# A nanobody against bacterial ribosomal protein uL10, mutation by mutation

The target is the bacterial large ribosomal subunit protein uL10: MRREQKVKEIDALTKRMEAAKAMIFTDYRGMKVSELNELRSKLRKEKSSLKVVKNRLMKLVLKAHGLENLSTYFTGPTALISSESDPVSPAKIVMAFAKDHANLILKGGYLDGSALTANDIDKLSKMPSREELLARALASMSAPATNMAGVLAAIPRKLVYALNAIKESKQQ

The binder is a nanobody, with this starting sequence: QVQLQESGGGLVQPGGSLRLSCAASGSDFEYYFLGWYRQPPGKQREWVATISPMGRPIYADSVKGRFAISRDNAKNTVYLQMNDLKPEDTAVYYCNALFDDDDSWGQGTQVTVSS

A model of the two together, with the target as the first chain:
């Protein structure tokens, strides 16, 4: 691989790492292509992705970001799982997939500037996801009808006042 | 391997600004990650900022919003603009160039933030 191609791959890895809220590092040696594609599909449904990385290039990116302590995870076949928004959903997917597929082995991860062990990823997988927290919030908003009626009634009145004020000032 | 020379350090009051420069000698400067590290008195060296070969800056949380890294490939130079300096920013600042097997360091420049 020539230096120009290395720089392009390094830039792509750098962009992925900067955009990621969380990263999970896995060993995928011995997994079938069909198994990897199944995992990719599950991750994609939760706005996460899987990328098989060239360890040497990933180590350069980590070193350049002051994360050389993570370089030990990048020995042997490594897949990088990342999410831009939710650290919990990819952890849940990976932990569940690993129980059914012995060849997927967690190495560790990275969350918000901190290295995670495989045990930390397991703990993360047991927390409520962003979607679960949102669903709980929406269910709570639905339960007390009196409170919701007051909020809904206030919104239309504010819109009517705003629209009337604009119409009167401009004869809109 | 590239050779690096830092400059621009000095004494500054809290809230002040400094601009560090690091001149590189050698070929293929455009392929390097260029970074700044610092060693506060009595502490271990810590990462401050990096700029990728494609010009993407990356910062440690402690300096984000106050420091700006940039590079000029035509001059083989990387810069660190340090604004709103605090006493905890006092350190020897080192320039680093990283690509492939080349992990090169400068000699360092002292920055002292004191009232």
């Amino acid at each position: 691989m020539r230096r120009e191609q290395k720089v392009k791959e390094i830039d792509a890895l750098t962009k992925r790492m900067e955009a990621a809220k969380a990263m999970i590092f896995t060993d995928y040696r011995g997994m079938k292509v069909s198994e990897l594609n199944e995992l990719r599909s599950k991750l994609r449904k939760e706005k996460s992705s899987l990328k098989v990385v060239k360890n040497r290039l990933m180590k350069l990116v980590l070193k350049a970001h002051g994360l050389e302590n993570l370089s030990t995870y990048f020995t042997g076949p490594t897949a990088l799982i990342s999410s831009e928004s939710d650290p919990v959903s990819p952890a849940k997917i990976v932990m569940a997939f690993a129980k059914d597929h012995a060849n997927l082995i967690l190495k560790g991860g990275y969350l918000d500037g901190s290295a995670l062990t495989a045990n930390d990823i397991d703990k993360l997988s047991k927390m409520p996801s962003r979607e679960e927290l949102l669903a709980r919030a929406l269910a709570s908003m639905s339960a007390p009808a009196t409170n919701m009626a007051g909020v809904l009634a206030a919104i239309p009145r504010k819109l009517v006042y705003a629209l009337n004020a604009i119409k009167e000032s401009k004869q809109q | 391997q590239v050779q690096l020379q830092e400059s621009g350090g000095g004494l500054v009051q809290p809230g002040g600004s400094l601009r560090l420069s690091c001149a590189a000698s050698g070929s293929d400067f455009e392929y390097y990650f260029l970074g700044w590290y610092r060693q506060p008195p009595g502490k271990q060296r810590e990462w401050v900022a990096t700029i990728s070969p494609m010009g993407r800056p990356i910062y440690a949380d402690s300096v984000k919003g106050r420091f700006a890294i940039s590079r000029d490939n035509a001059k083989n130079t990387v810069y660190l603009q340090m604004n709103d300096l605090k006493p905890e920013d006092t350190a020897v600042y080192y320039c680093n160039a990283l690509f492939d097997d080349d992990d090169s360091w400068g000699q360092g420049t002292q920055v002292t933030v004191s009232s």

The site comprises two helical stretches of the target. One runs from Arg3 to Glu18, mixing charged residues with nonpolar ones such as Val7 and Ile10. The other includes Leu60, Lys63, Ala64 and His65, and leads into a loop at Gly66.

Nothing here is measured: every structure and every effect on binding is a model's prediction. Each mutant is built on, and compared with, the best design so far, called the reference. Mutated residues belong to the binder and their contact partners to the target. Numbering is sequential along each chain, not by an antibody scheme.

## Met54→Leu

Met54, in CDR2, rests against target Val7 and Asp11. There is reason to expect that Met54→Leu strengthens binding, and the mutant becomes the reference. Leucine touches the same residues, so the contacts do not explain the gain, though a less flexible side chain may cost less to hold in place.

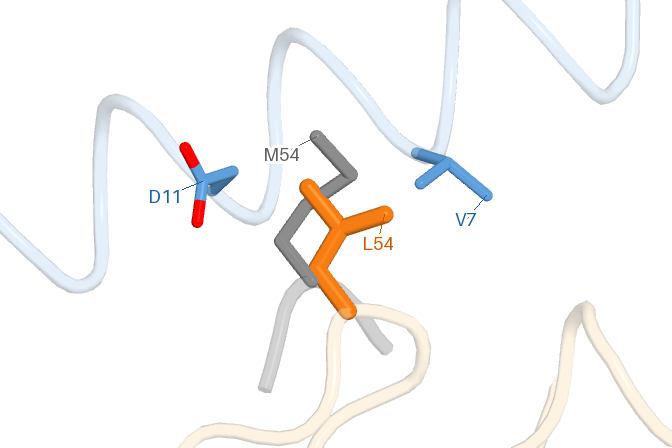
Met54→Leu beside target Val7 and Asp11, with the old side chain in gray, the new one in orange and target residues in blue. The close-ups each come from a single predicted structure, whose polar contacts are dashed; the text follows the consensus of the predictions, so the two can differ.

## Arg56→Gly/Asp100→Glu

Binder Arg56, in CDR2, forms salt bridges with target Asp11 and Glu18 and lies against the like-charged Lys15. Asp100, in CDR3, pairs with target Lys6 and the target's own Arg56. The predicted consequence is that binding worsens. Glycine makes no lasting contact, and Glu100 keeps only Lys6. Losing the binder's arginine is a plausible cause, but it is not isolated.

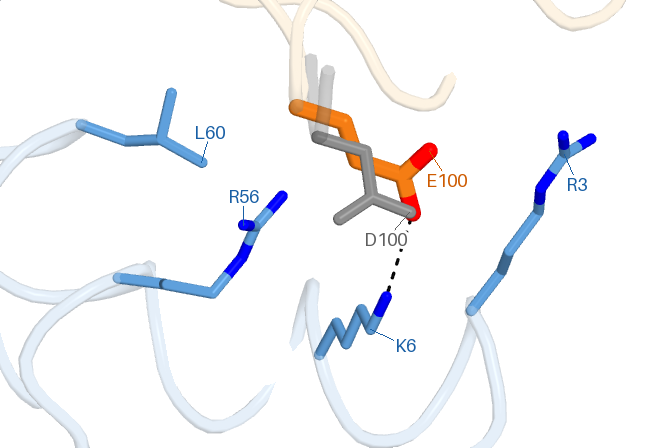
Asp100→Glu with target Arg3, Lys6, Arg56 and Leu60.

## Ser52→Thr/Asp100→Glu

Ser52, in CDR2, has no stable partner, while Asp100 pairs with target Lys6 and Arg56. The model classes this mutant as affinity-enhancing, and it becomes the reference. Thr52 hydrogen-bonds to Asp11 and packs against Thr14, and Glu100 bridges Arg3 and Lys6. Threonine's added methyl and glutamate's longer reach may both contribute.

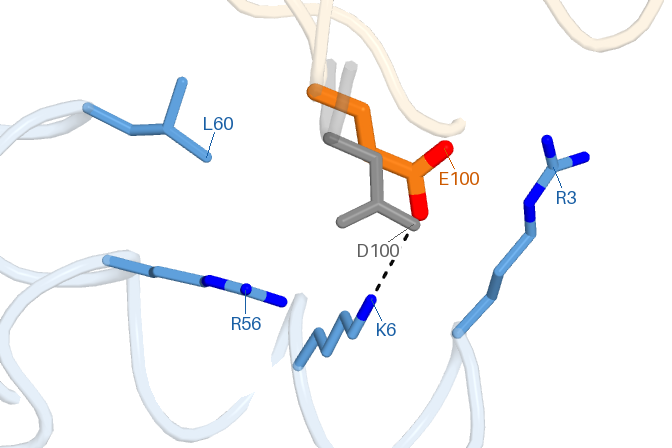
Asp100→Glu near target Arg3, Lys6, Arg56 and Leu60.

## Pro53→Glu/Leu54→Glu

Both CDR2 residues cover target Val7, and Leu54 also touches Asp11. By prediction, this variant may well bind far less tightly than the reference. Both glutamates sit near the negative Asp11, and binder Thr52 loses its contacts. Charge repulsion is a likely reason.

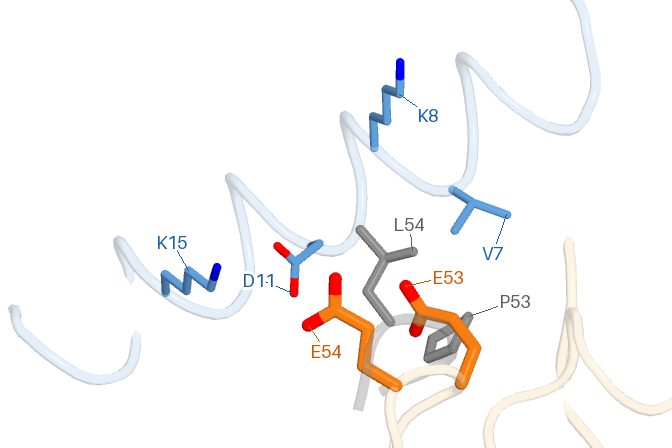
Pro53→Glu/Leu54→Glu with target Val7, Lys8, Asp11 and Lys15.

## Leu54→Met/Glu100→Asp

Leu54 lies on target Val7 and Asp11, and Glu100 pairs with Arg3 and Lys6. The short version for this double reversion: binding is predicted to be worse. Methionine keeps the same partners, while aspartate trades Arg3 for target Arg56. This fits the earlier preference for leucine, but leaves the share of position 100 unknown.

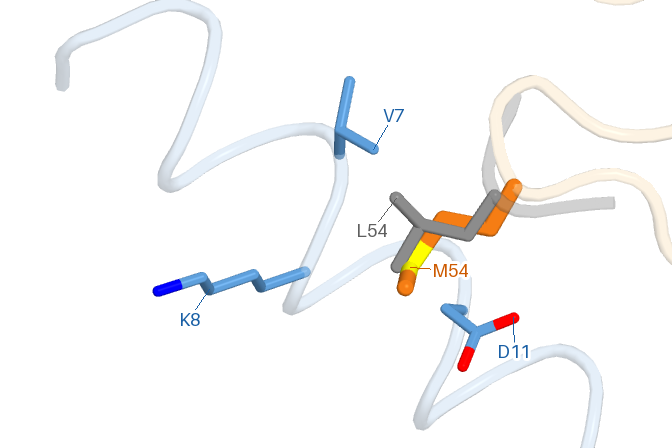
Leu54→Met with target Val7, Lys8 and Asp11.

## Asp103→Glu

Asp103, in CDR3, packs against target Lys63 and forms a salt bridge with it. For the binder carrying Asp103→Glu, modelled association is disfavored relative to the reference. The bridge survives, but the packing goes, as do hydrogen bonds from binder Tyr37 to the Lys63 backbone and from binder Thr52 to Asp11. The longer side chain may nudge the binder out of position.

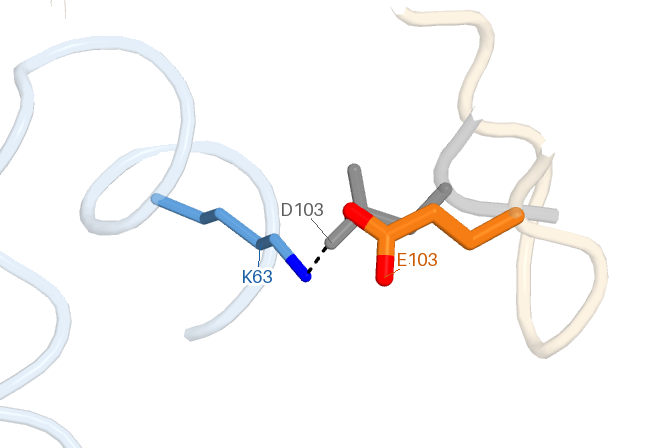
Asp103→Glu beside target Lys63.

## Leu54→Glu/Leu98→Glu

Leu54 touches target Val7 and Asp11, while Leu98, in CDR3, lies across Leu60, Lys63 and Ala64. This pair is expected to make binding much weaker. Glu98 gains a salt bridge to Lys63 but leaves Ala64, and Glu54 again sits near Asp11. The new bridge apparently cannot offset repulsion and the cost of burying charge.

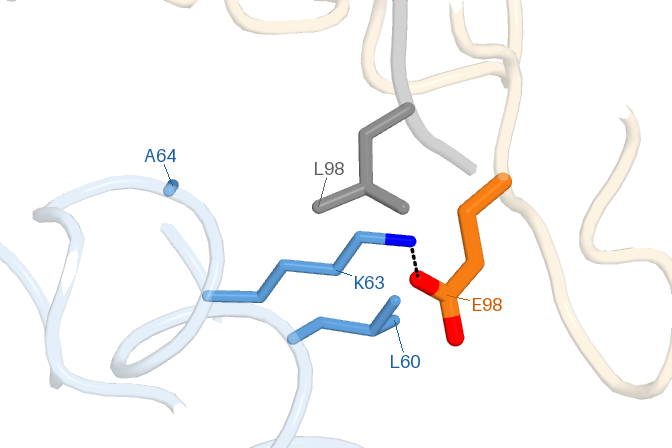
Leu98→Glu with target Leu60, Lys63 and Ala64.

## Tyr31→Val/Leu54→Val

Tyr31, in CDR1, packs against target Arg3 and Val7, and Leu54 against Val7 and Asp11. Here the computed consequence is that binding worsens greatly. Val31 no longer reaches Arg3, Val54 no longer reaches Val7, and binder Thr52 loses its contacts. Nonpolar character seems insufficient without the length to cover the helix.

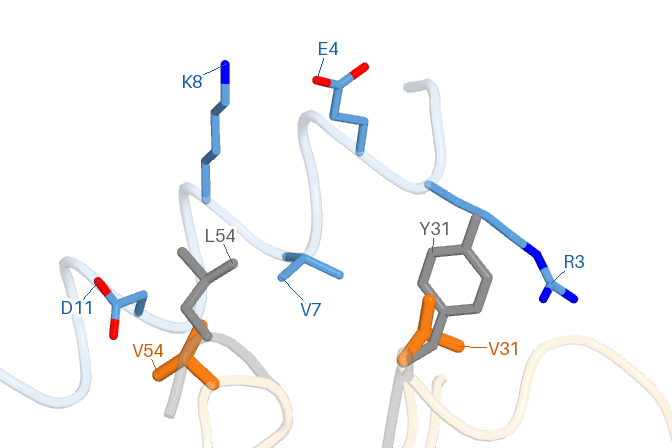
Tyr31→Val/Leu54→Val with target Arg3, Glu4, Val7, Lys8 and Asp11.

## Phe33→Leu/Ile58→Met

Phe33, in CDR1, contacts target Ile10, Leu60, Val61 and Ala64. Ile58, in CDR2, contacts Thr14, Glu18 and His65. The predicted classification is affinity-enhancing, and this mutant becomes the reference. Leu33 gives up only Val61, Met58 exchanges Thr14 for Met17, and binder Thr50 now touches His65. The smaller leucine may let the surfaces settle together while methionine reaches farther, but neither is tested alone.

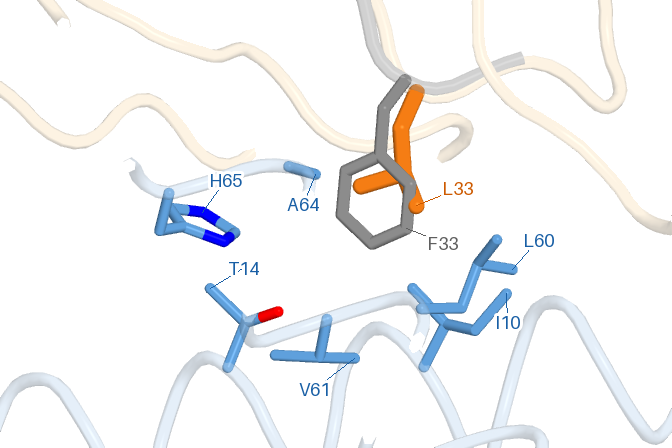
Phe33→Leu with target Ile10, Thr14, Leu60, Val61, Ala64 and His65.

## Arg56→Gly/Phe99→Tyr

Binder Arg56 lies along target Asp11, Thr14 and Lys15 and forms salt bridges with Asp11 and Glu18. Phe99, in CDR3, rests on Arg3. In the model, this variant may well bind less tightly than the reference. Glycine only grazes Asp11, and although Tyr99 stays on Arg3, binder Glu100 loses its bridge there. Both mutants containing Gly56 fare worse, which suggests that the arginine matters.

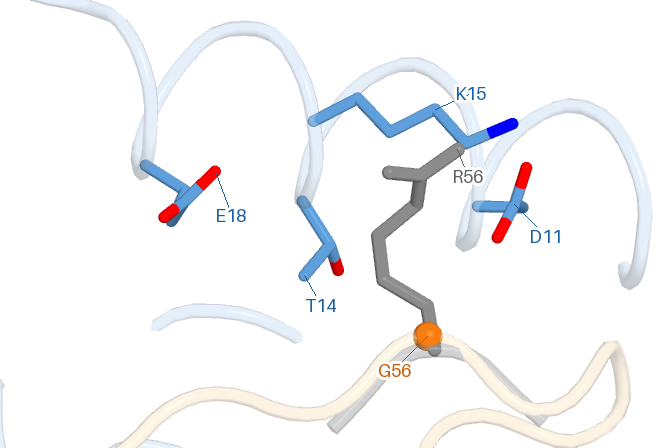
Arg56→Gly with target Asp11, Thr14, Lys15 and Glu18.

## Thr50→Gln/Met58→Gln

Thr50, in CDR2, hydrogen-bonds to the backbone of target Ala64 and packs against Ala64 and His65. Met58 touches Met17, Glu18 and His65. In short, the prediction is much worse binding. The model finds no reliable binding arrangement, so new contacts cannot be described. Glutamine may be too long at 50 or too polar at 58.

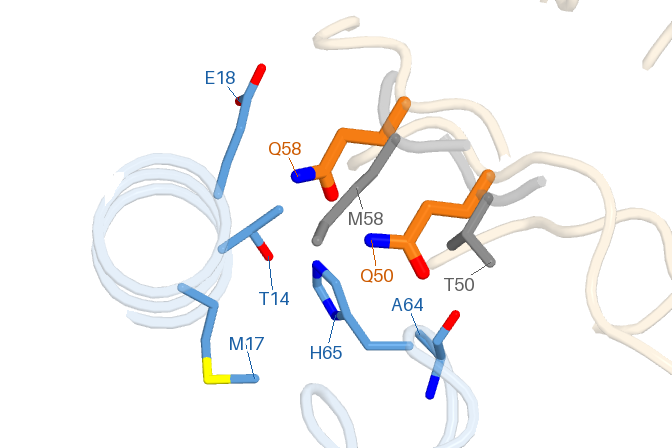
Thr50→Gln/Met58→Gln with target Thr14, Met17, Glu18, Ala64 and His65.

## Leu98→Ile

Leu98 covers target Leu60, Lys63 and Ala64. With Leu98→Ile, predicted association is on par with the reference, which is kept. Isoleucine meets the same residues, suggesting that this patch accepts either branching pattern.

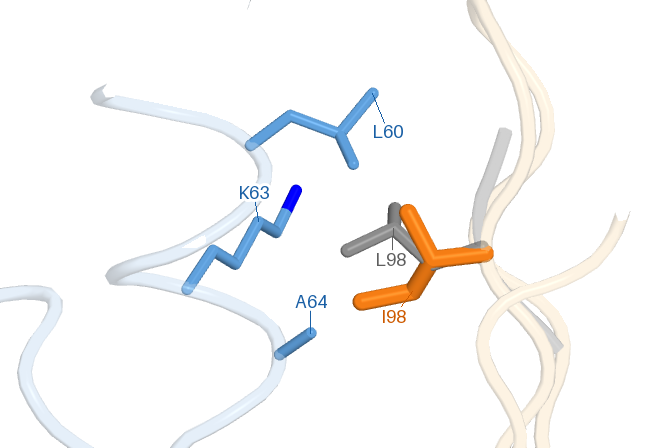
Leu98→Ile with target Leu60, Lys63 and Ala64.

## Asp28→Asn/Leu33→Glu

Asp28, in CDR1, forms a salt bridge with target Arg3, and Leu33 sits among Ile10, Leu60 and Ala64. There is reason to expect far weaker binding from this pair. Asn28 offers Arg3 a neutral hydrogen bond, and Glu33 retains only Ile10. A carboxylate in this nonpolar patch is probably costly, and the lost bridge may add to the penalty.

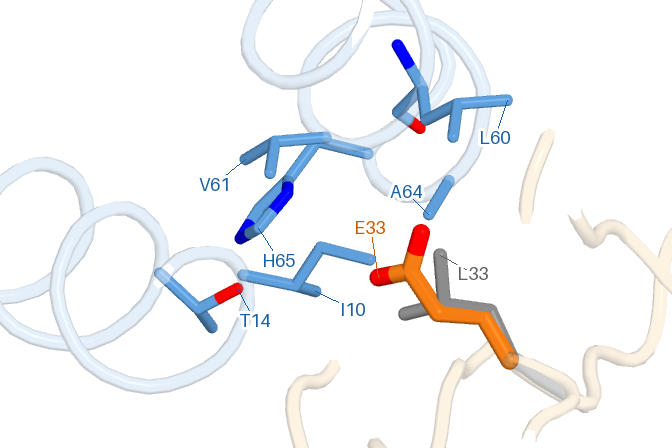
Leu33→Glu with target Ile10, Thr14, Leu60, Val61, Ala64 and His65.

## Thr52→Val/Asp103→Asn

Thr52 hydrogen-bonds to target Asp11 and touches Thr14, while Asp103 pairs with Lys63. The computed result is that binding holds, and the reference stays. Val52 packs against Ile10 and Thr14, and Asn103 scarcely meets Lys63. Either the lost polar interactions are worth little, or the new packing compensates.

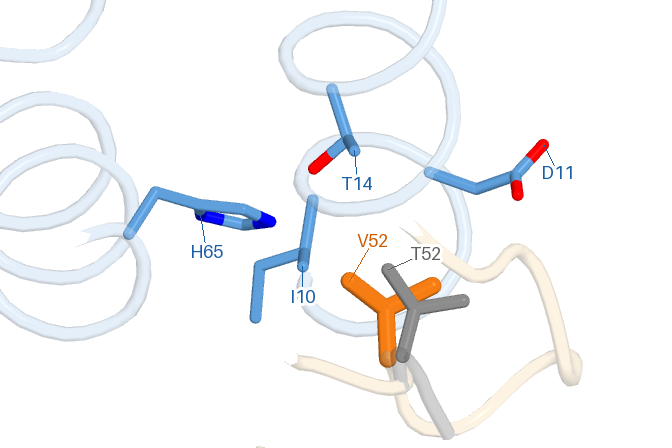
Thr52→Val with target Ile10, Asp11, Thr14 and His65.

## Phe99→Asp

Phe99 leans on target Arg3. The model classes Phe99→Asp as roughly affinity-neutral, and it is not carried forward. Aspartate just brushes Leu60 and binder Glu100 loses its Arg3 bridge, while binder Asp28, Leu54 and Glu100 gain packing. The ring appears dispensable, perhaps because these other residues adjust.

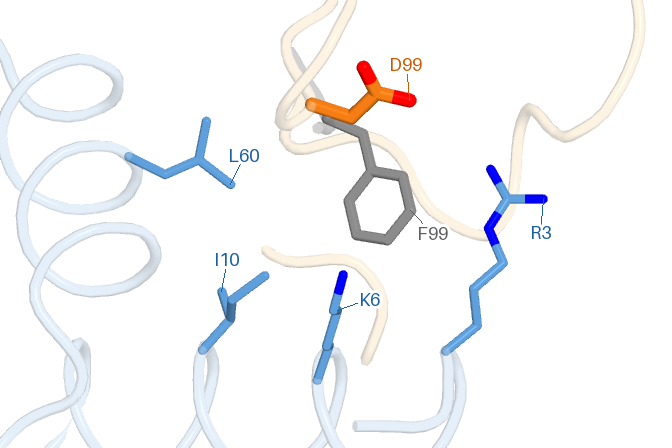
Phe99→Asp with target Arg3, Lys6, Ile10 and Leu60.

## Thr52→Tyr/Phe99→Arg

Thr52 contacts target Asp11 and Thr14, and Phe99 contacts Arg3. This variant is predicted to bind far less tightly than the reference. Tyr52 packs against Ile10, Thr14 and His65 and hydrogen-bonds to His65, but binder Thr50 loses His65 and binder Met58 loses Met17. Arg99 puts a positive charge near Arg3. Crowding, repulsion or both could be responsible.

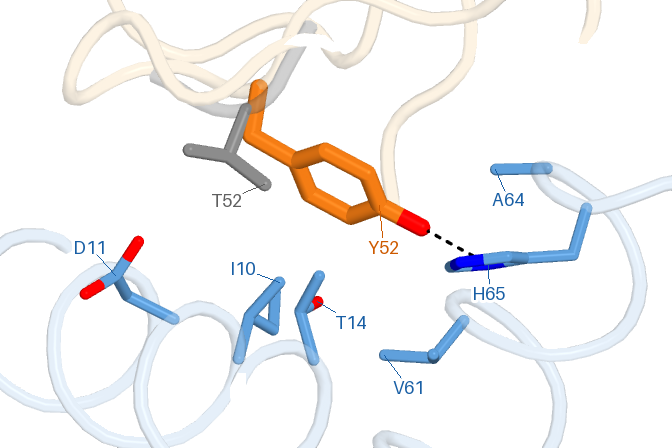
Thr52→Tyr with target Ile10, Asp11, Thr14, Val61, Ala64 and His65.

## Thr50→Asn/Leu98→Ile

Thr50 holds the backbone of target Ala64 and packs against Ala64 and His65, while Leu98 covers Leu60, Lys63 and Ala64. The short version: much worse binding is expected. Ile98 keeps its partners, but Asn50 leaves Ala64 and hydrogen-bonds to His65, and binder Leu33 loses Leu60. Since Leu98→Ile alone is about neutral, Thr50→Asn is the likely cause.

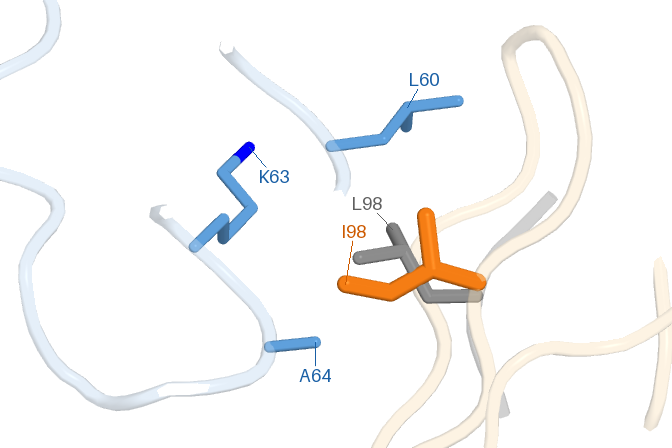
Leu98→Ile near target Leu60, Lys63 and Ala64.

## The resulting design

The best design carries Phe33→Leu/Ser52→Thr/Met54→Leu/Ile58→Met/Asp100→Glu. It is predicted to bind far better than the starting nanobody, and its interface is modelled with confidence.

Its sequence is: QVQLQESGGGLVQPGGSLRLSCAASGSDFEYYLLGWYRQPPGKQREWVATITPLGRPMYADSVKGRFAISRDNAKNTVYLQMNDLKPEDTAVYYCNALFEDDDSWGQGTQVTVSS

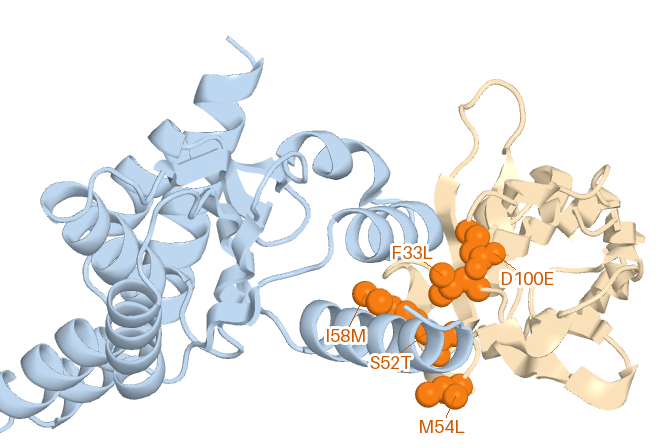
The whole complex, with the target in pale blue, the binder in pale orange and side chains that differ from the start as orange spheres.

## What this target wants from a binder

The predictions favor nonpolar cover across both helical stretches: binder Leu33 on target Ile10, Leu60 and Ala64, leucine or isoleucine at 98 on Leu60 and Lys63, and Met58 toward Met17 and His65. Binder Tyr31, Pro53 and Leu54 surround target Val7.

They also favor binder Thr50, which hydrogen-bonds to the backbone of target Ala64, as framework residues Tyr37 and Trp47 do throughout this corner of the final interface. Position 52 appears to suit a compact, branched residue such as threonine or valine. Complementary charges complete the interface, with binder Arg56 facing target Asp11 and Glu18, and binder Asp28 and Glu100 facing the basic patch of Arg3 and Lys6. Aspartate is preferred over glutamate at 103, though its charge may be optional, and position 99 can do without its ring.

The predictions disfavor mutants with glutamate at 33, 53, 54 or 98, an amide at 50, valines at 31 and 54, glycine at 56, or tyrosine at 52 together with arginine at 99. Most of these come from paired mutations, so the evidence against any one substitution is indirect.